# Mutating a minibinder against a putative transcriptional regulator from Eubacteriales

The binder covers a mostly helical surface on its target, a putative transcriptional regulator from Eubacteriales. Two stretches far apart in sequence form this surface, which mixes aromatic, aliphatic and charged side chains.

Target sequence: MKNSKTKYAVLGVISLLGPMSGYDIKKFCDKSISFFWNENFGHLYPVLAQLESDGLILRSHSEEDTRKKLYIITDEGRKELKSWLIEPVEYQPERSELLLKLSFGNEMQLKDTICMLVAAKARNQLKYDQLNSIYEYYLNNDDAKKKPQYPYWLITLRYGITSLEASLKWFNEALEFLNKYEGRI

Starting binder, 69 residues: SNLSTLFYFFMMFQSDDKEVVSLMFKLMDAEDKLEAGELSPEDFKKAVDELAKAMGGPDAEFLKSFASQ

In silico complex, binder last:
């Protein structure tokens, strides 16, 4: 079961941004963790139930908002998260639908393969431009630098940018090769 | 591969203002609906403008510029 790391992702989000509703936790996990951790959070509520049962999170009840159930991390939850964070990083092979499809590209028309690569390159170029603009804006932002998470989020942002740079280089090389190959037909 | 670039903006910005935080989550939800074709670009821009008004300052101007791309 891959759920053991999912619980730590959820626990980490709650520790960072809690108190949070289950809906907001799901929304944030789907937006943030899916970038680094290709995981479906479709079963979030069983994970929340397990975390609560293990005493790692608890529900907060407020007289001001009696229908809204907010989760917060416990002292035990912070200890468990810290213990996991200092464990050695396990190798996780990357998965790529693009490379999977490309591996069977002989079953496609060459023009369709080129179309697929052009479209994927365009998406990655857009993402690169977006991430790079955020990086440039916040690189020397004094208010952002005061936040304790700044160095960690900055280097994770750099990881995304560097990965997209490498990907764009590869797209250009692949398209150059295939376009020359098409010209021989 | 739903890369959320708003995630990085919000993590760098971070606010203690409850109204601003609530509008940040609202905008992330609007982003999902926009990507799913369930929200018009015009309605997404309204959500951006609402958050920017609550934020104020240069971070709000960056957000409006960024989101118009």
């Amino acid at each position: 079961m891959k759920n053991s790391k999912t619980k730590y992702a959820v626990l980490g989000v709650i520790s960072l941004l809690g108190p949070m509703s289950g809906y907001d936790i799901k929304k944030f996990c789907d937006k943030s963790i899916s970038f680094f951790w290709n995981e479906n959070f479709g079963h979030l509520y069983p994970v929340l139930a397990q975390l609560e049962s293990d005493g790692l999170i608890l529900r907060s009840h407020s007289e001001e908002d009696t229908r809204k159930k907010l989760y917060i991390i416990t002292d035990e939850g912070r200890k468990e998260l810290k213990s996991w964070l200092i464990e050695p990083v396990e190798y996780q092979p990357e998965r790529s639908e693009l490379l999977l499809k490309l591996s069977f590209g002989n079953e496609m028309q060459l023009k369709d393969t080129i179309c697929m690569l052009v479209a994927a390159k365009a998406r990655n170029q857009l993402k690169y431009d977006q991430l790079n603009s955020i990086y440039e804006y916040y690189l020397n932002n004094d208010d952002a630098k005061k936040k304790p998470q700044y160095p960690y989020w900055l280097i994770t942002l750099r990881y995304g940018i560097t990965s997209l740079e490498a990907s764009l280089k590869w797209f250009n090389e692949a398209l150059e090769f295939l376009n020359k190959y098409e010209g021989r037909i | 591969s739903n890369l959320s670039t708003l995630f990085y903006f919000f993590m760098m910005f971070q606010s203690d203002d409850k109204e601003v935080v609530s509008l940040m989550f609202k905008l992330m939800d609007a982003e999902d609906k926009l990507e799913a074709g369930e929200l018009s670009p015009e309605d997404f821009k309204k959500a951006v403008d609402e958050l920017a008004k609550a934020m104020g300052g240069p971070d709000a101007e960056f957000l409006k510029s960024f989101a118009s791309q």

All structures and binding effects described here are computed, and none has been measured.

The binder meets the target through helices 1, 2 and 4. Each mutant is made from the incumbent, the best design so far, and compared with it. Residues belong to the binder unless identified as the target's.

## Tyrosine in place of Phe9

Q: What does adding a hydroxyl to this helix 1 ring do?

A: The modelled interface improves, and the mutant becomes the incumbent. Phe9 rests against target Tyr138, whereas Tyr9 lies among target Phe35, Ile134, Trp153 and Leu157 and hydrogen-bonds to the target's Thr156 and Leu157 backbone. Tyrosine probably suits this site by offering both a nonpolar ring and a polar tip.

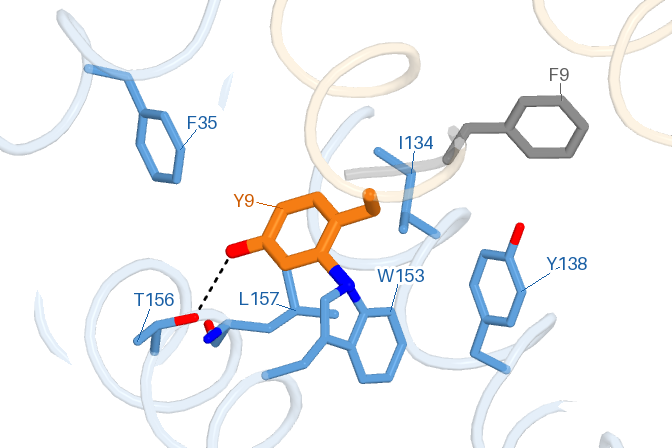
Tyrosine (orange) in place of Phe9 (gray), with target residues in blue, including Tyr138, Trp153, Thr156 and Leu157. The close-ups each come from a single predicted structure, whose polar contacts are dashed; the text follows the consensus of the predictions, so the two can differ.

## Leucine in place of Tyr9, tyrosine in place of Glu31

Q: What if helix 1 loses a ring and helix 2 gains one?

A: Predicted affinity falls, so the incumbent stays. Leu9 touches target Ile134, Tyr138 and Leu157 but cannot make tyrosine's hydrogen bonds. Tyr31 gives up a salt bridge to target Lys31 and finds no lasting partner. Either loss could be responsible.

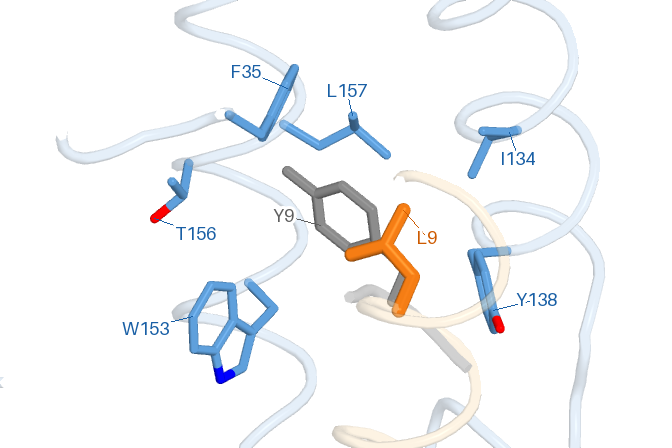
Leucine in place of Tyr9, with target Ile134, Tyr138, Thr156 and Leu157.

## Tyrosine in place of Phe25, methionine in place of Asp59

Q: How do these mutations in helices 2 and 4 fare?

A: The modelled interface deteriorates, and neither is kept. Tyr25 retains phenylalanine's contacts with target Asp24, Lys27 and Phe28, but not Met20. Met59 lies against target Tyr137 without aspartate's hydrogen bonds to it. The cost may come from a more polar ring, the missing bonds or both.

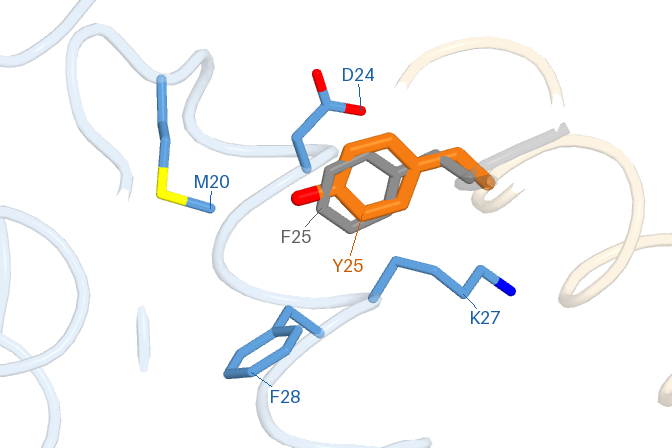
Tyrosine in place of Phe25, with target Met20, Asp24, Lys27 and Phe28.

## Tryptophan in place of Phe10, threonine in place of Lys18

Q: What follows from a larger ring in helix 1 and a shorter side chain in helix 2?

A: Predicted affinity falls, and the mutant is dropped. Phe10 sits against target Tyr138, which tryptophan only grazes despite its size. Thr18 loses lysine's faint contact with target Leu17, Gly18 and Pro19. Packing between Thr5 and target Leu131 also goes, so the damage may be spread out.

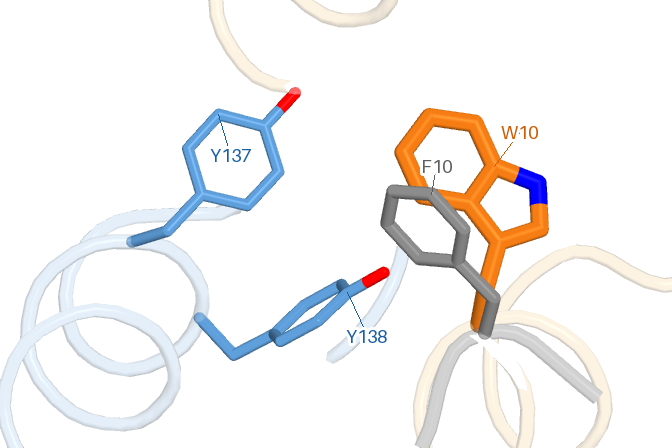
Tryptophan in place of Phe10, with target Tyr137 and Tyr138.

## Aspartate in place of Asn2, glutamate in place of Phe13

Q: What do acidic residues do in the opening loop and helix 1?

A: Predicted affinity rises, and both are carried forward. Asp2 hydrogen-bonds to target Gln130, which asparagine hardly reaches. Glu13 sheds some of phenylalanine's packing but stays against target Tyr138 and Trp153, adding a hydrogen bond to that tyrosine. Carboxylates are good acceptors, which may explain the gain, though neither mutation is tested alone.

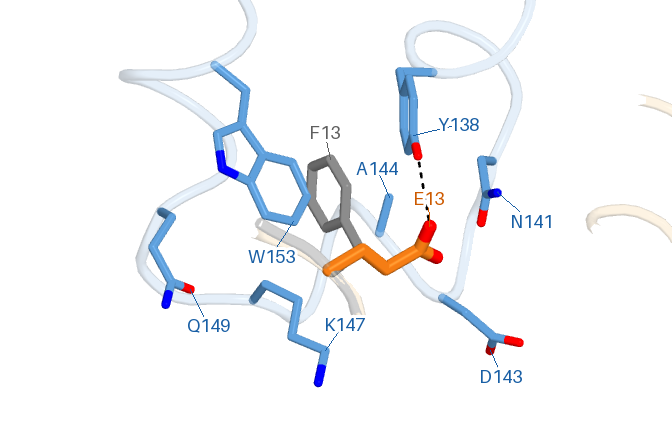
Glutamate in place of Phe13, with target Tyr138, Lys147 and Trp153.

## Histidine in place of Met11, glycine in place of Met28

Q: What happens when helices 1 and 2 each give up a methionine?

A: The modelled interface deteriorates, so both methionines stay. Met11 touches target Leu17 and Phe28, while the more polar histidine keeps only the latter. Met28 lies along target Lys27 and Lys31, and glycine leaves almost none of that contact. Lost packing is a plausible cause, and glycine also tends to destabilize helices.

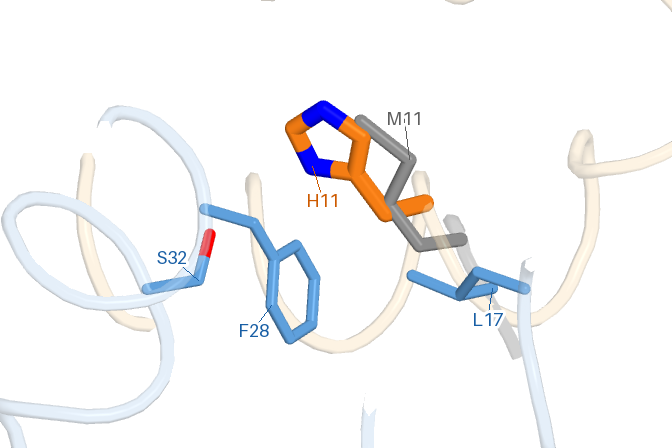
Histidine in place of Met11, with target Leu17, Phe28 and Ser32.

## Glutamine in place of Phe25

Q: How does an amide compare with this helix 2 ring?

A: Predicted affinity falls sharply, and the incumbent stands. Phe25 covers target Met20, Asp24, Lys27 and Phe28, but the mutant cannot be placed reliably on the target, so its contacts are unknown. As a lone mutation, it suggests that this patch needs a sizeable nonpolar partner.

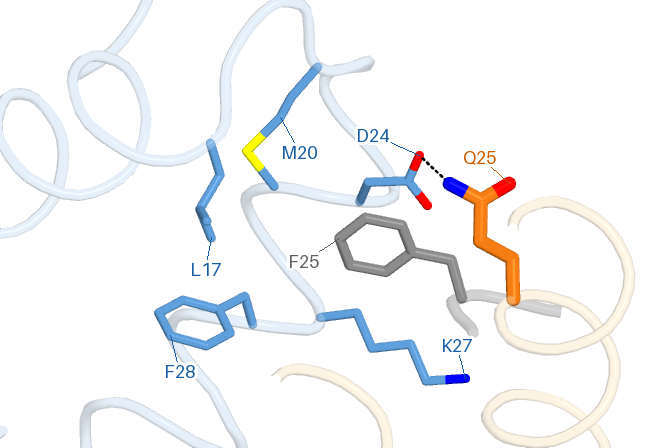
Glutamine in place of Phe25, with target Met20, Asp24, Lys27 and Phe28.

## Arginine in place of Lys18

Q: Does the kind of positive charge matter here in helix 2?

A: Predicted affinity is about level, and lysine stays. Lys18 hydrogen-bonds to the backbone of target Leu17 and Gly18, and arginine to that of target Leu17 and Pro19. Both side chains are flexible donors, so the exchange looks even.

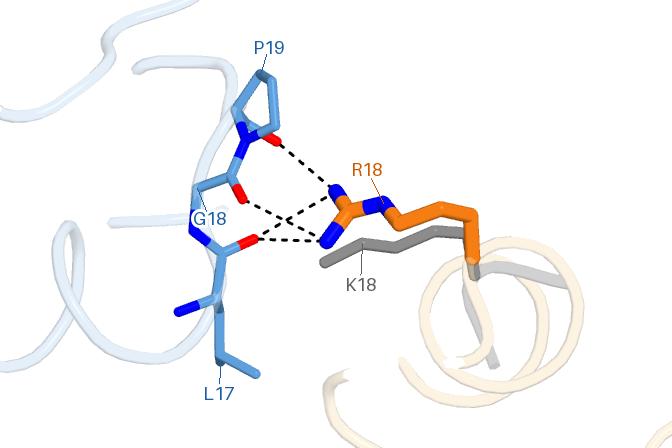
Arginine in place of Lys18, with target Leu17, Gly18 and Pro19.

## Glutamate in place of Phe62

Q: What does exchanging a ring for an acid do in helix 4?

A: The modelled interface deteriorates, and the mutation is discarded. Phe62 spans target Ser133, Ile134 and Tyr137, while glutamate reaches only the tyrosine. A charged group is probably a poor cover for this largely nonpolar stretch of helix.

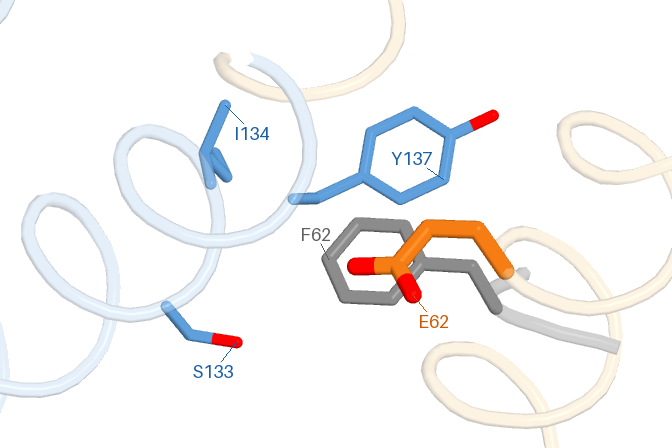
Glutamate in place of Phe62, with target Ser133, Ile134 and Tyr137.

## Serine in place of Asp59

Q: How does a small, neutral side chain fare at this helix 4 position?

A: Little changes in predicted affinity, so the incumbent remains. Aspartate hydrogen-bonds to target Tyr137 through both backbone and side chain, and serine keeps the side-chain bond. The negative charge itself appears dispensable.

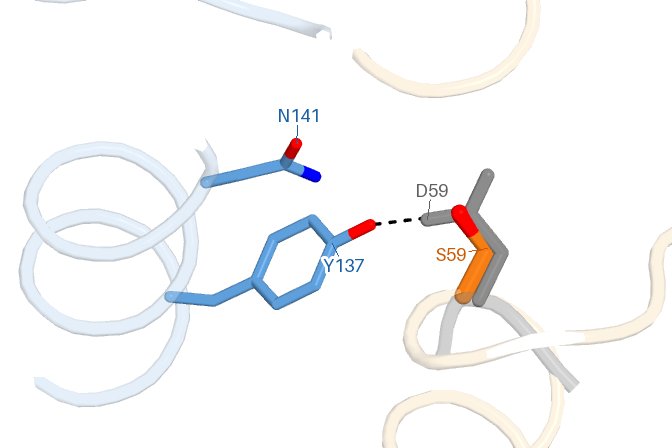
Serine in place of Asp59, with target Tyr137 and Asn141.

## Phenylalanine in place of Tyr8, alanine in place of Ser15

Q: What comes of removing hydroxyls from helix 1 and the following loop?

A: The modelled interface improves, making this the new incumbent. Phe8 touches target Phe28, Ser32 and Phe36 just as tyrosine does, and Ala15, like serine, meets target Leu16. These contacts do not explain the gain. Less polar side chains may suit the mostly nonpolar surroundings, but the credit cannot be divided.

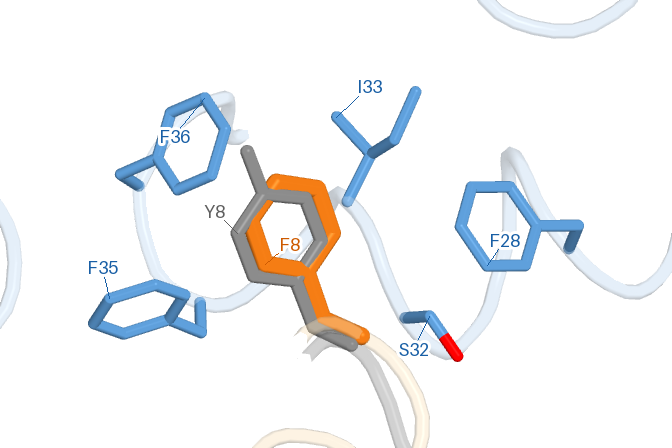
Phenylalanine in place of Tyr8, with target Phe28, Ser32 and Phe36.

## Isoleucine in place of Phe25, glycine in place of Ala60

Q: What do a branched side chain in helix 2 and a glycine in helix 4 do?

A: Predicted affinity holds roughly steady, and neither is adopted. Ile25 keeps target Asp24 and Lys27 but loses target Met20 and Phe28, the last of which the binder's Met28 picks up. Position 60 has no lasting target contact either way. Nonpolar bulk at 25 may matter more than an aromatic ring.

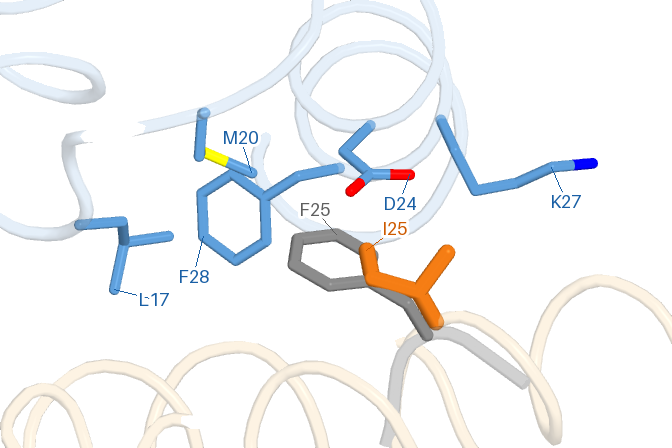
Isoleucine in place of Phe25, with target Met20, Asp24, Lys27 and Phe28.

## Arginine in place of Lys18, with Phe8 and Ala15 present

Q: How does this mutation behave in the current incumbent?

A: Again predicted affinity hardly moves, and lysine is retained. Arginine keeps the bond to the backbone of target Leu17 and trades target Gly18 for Pro19. Ser4 shifts its hydrogen bonding from target Lys31 to Ser32, with no evident net benefit.

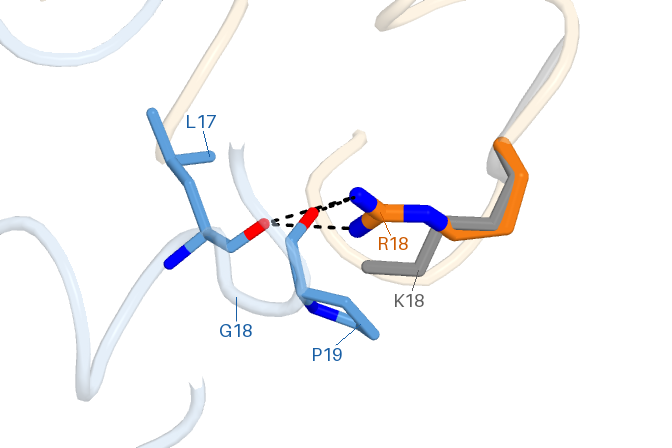
Arginine in place of Lys18, beside target Leu17, Gly18 and Pro19.

## Glutamine in place of Tyr9, asparagine in place of Phe25

Q: What if amides replace rings in both helix 1 and helix 2?

A: A steep fall in predicted affinity rules this mutant out. In the incumbent, Tyr9 meets target Phe35, Tyr138, Trp153, Thr156 and Leu157, and Phe25 covers the patch around target Phe28. The mutant has no dependable bound arrangement to compare. Given glutamine's result at 25, asparagine might do much of the harm, but Gln9's share is unknown.

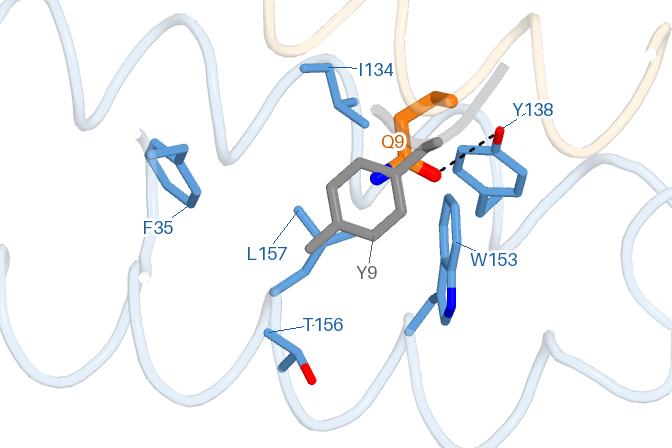
Glutamine in place of Tyr9, with target Phe35, Trp153, Thr156 and Leu157.

## Methionine in place of Phe10, tyrosine in place of Leu34

Q: How does a flexible side chain in helix 1 combine with a new ring in helix 2?

A: The modelled interface is about as good as before, and the incumbent stays. Met10 only brushes target Tyr138, where phenylalanine makes fuller contact, and neither residue at 34 engages the target steadily. The packing at position 10 seems to contribute little.

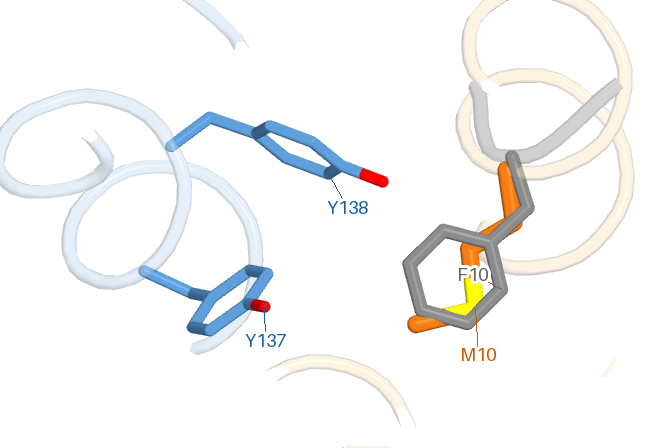
Methionine in place of Phe10, with target Tyr137 and Tyr138.

## Arginine in place of Glu13, alanine in place of Phe25

Q: What follows from reversing a helix 1 charge while shortening a helix 2 side chain?

A: The modelled interface deteriorates badly, and both mutations are dropped. Arg13 touches target Tyr138, Ala144 and Trp153 but lacks Glu13's hydrogen bonds to target Tyr138 and Lys147. Ala25 scarcely reaches the patch that phenylalanine covers, and Phe8 loses target Phe28. Uncovering that patch probably hurts, though arginine may add to the cost.

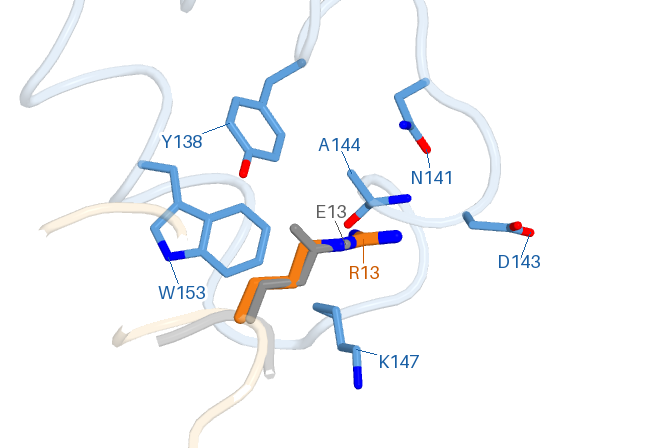
Arginine in place of Glu13, with target Tyr138, Ala144, Lys147 and Trp153.

## Arginine in place of Lys18, tyrosine in place of Leu34

Q: What do these helix 2 mutations do together?

A: They leave predicted affinity essentially unchanged and are not kept. Arg18 again bonds to the target backbone at Leu17 and Pro19 instead of Leu17 and Gly18. Tyr34, like leucine, finds no regular partner on the target.

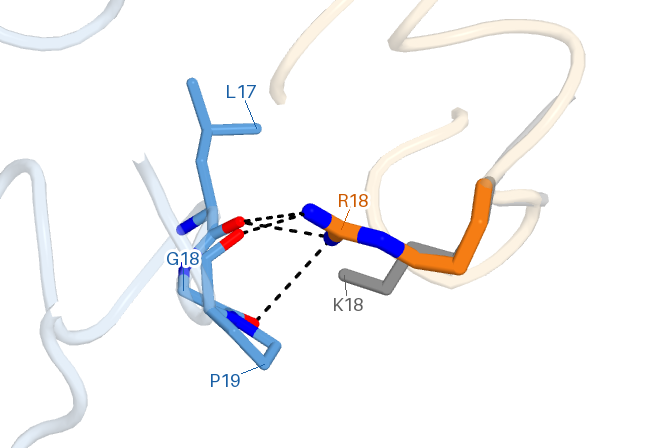
Arginine in place of Lys18, near target Leu17, Gly18 and Pro19.

## Aspartate in place of Ser4, arginine in place of Phe25

Q: How do new charges in helices 1 and 2 fare?

A: Predicted affinity falls, leaving the incumbent in place. Asp4 forms a salt bridge with target Lys31, replacing serine's hydrogen bond to that residue's backbone. Arg25 pairs with target Asp24 but gives up target Met20, Lys27 and Phe28. The new salt bridges apparently do not repay what is lost.

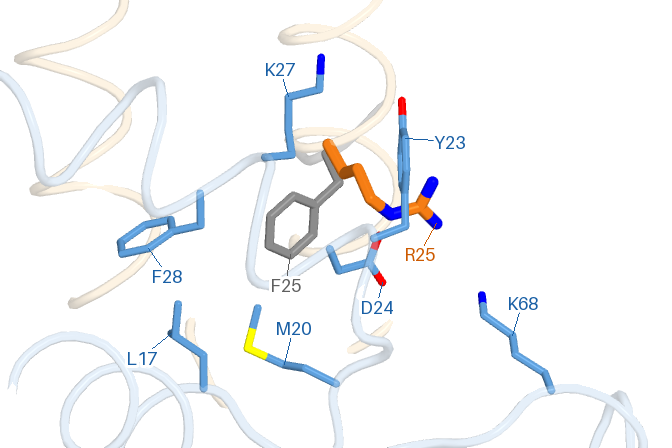
Arginine in place of Phe25, with target Met20, Asp24, Lys27 and Phe28.

## The final design

The best design overall carries aspartate in place of Asn2, phenylalanine in place of Tyr8, tyrosine in place of Phe9, glutamate in place of Phe13 and alanine in place of Ser15. Its predicted affinity is far above that of the start, and its interface is modelled with confidence.

Final sequence: SDLSTLFFYFMMEQADDKEVVSLMFKLMDAEDKLEAGELSPEDFKKAVDELAKAMGGPDAEFLKSFASQ

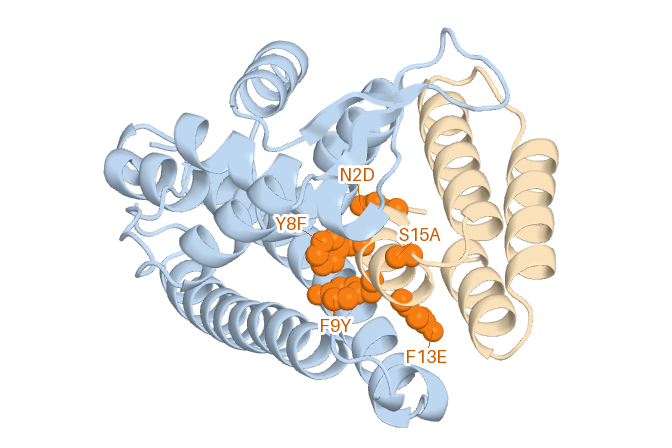
The final complex, with the target pale blue, the binder pale orange and the side chains that differ from the start as orange spheres.

## What this target wants from a binder

In helix 1, the predictions favor tyrosine at 9, where it lies against target Phe35, Trp153 and Leu157 and hydrogen-bonds to target Thr156. This is the only gain traced to a single mutation. Asp2 with Glu13, and Phe8 with Ala15, are favored as pairs.

In helix 2, they favor a bulky nonpolar residue at 25, with phenylalanine retained and isoleucine apparently tolerated. Nearby, the acidic Asp29, Glu31 and Asp32 form salt bridges in the region of target Lys27 and Lys31. In helix 4, they favor phenylalanine over glutamate at 62, against target Ile134, and accept aspartate or serine at 59 as a hydrogen-bonding partner for target Tyr137. Arginine at 18, methionine at 10 and tyrosine at 34 make little difference.

Above all, the predictions argue against polar, charged or tiny side chains at 25. With less certainty, because the mutations come in pairs, they also discourage giving up Tyr9's hydrogen bonding or the packing of Met11 and Met28.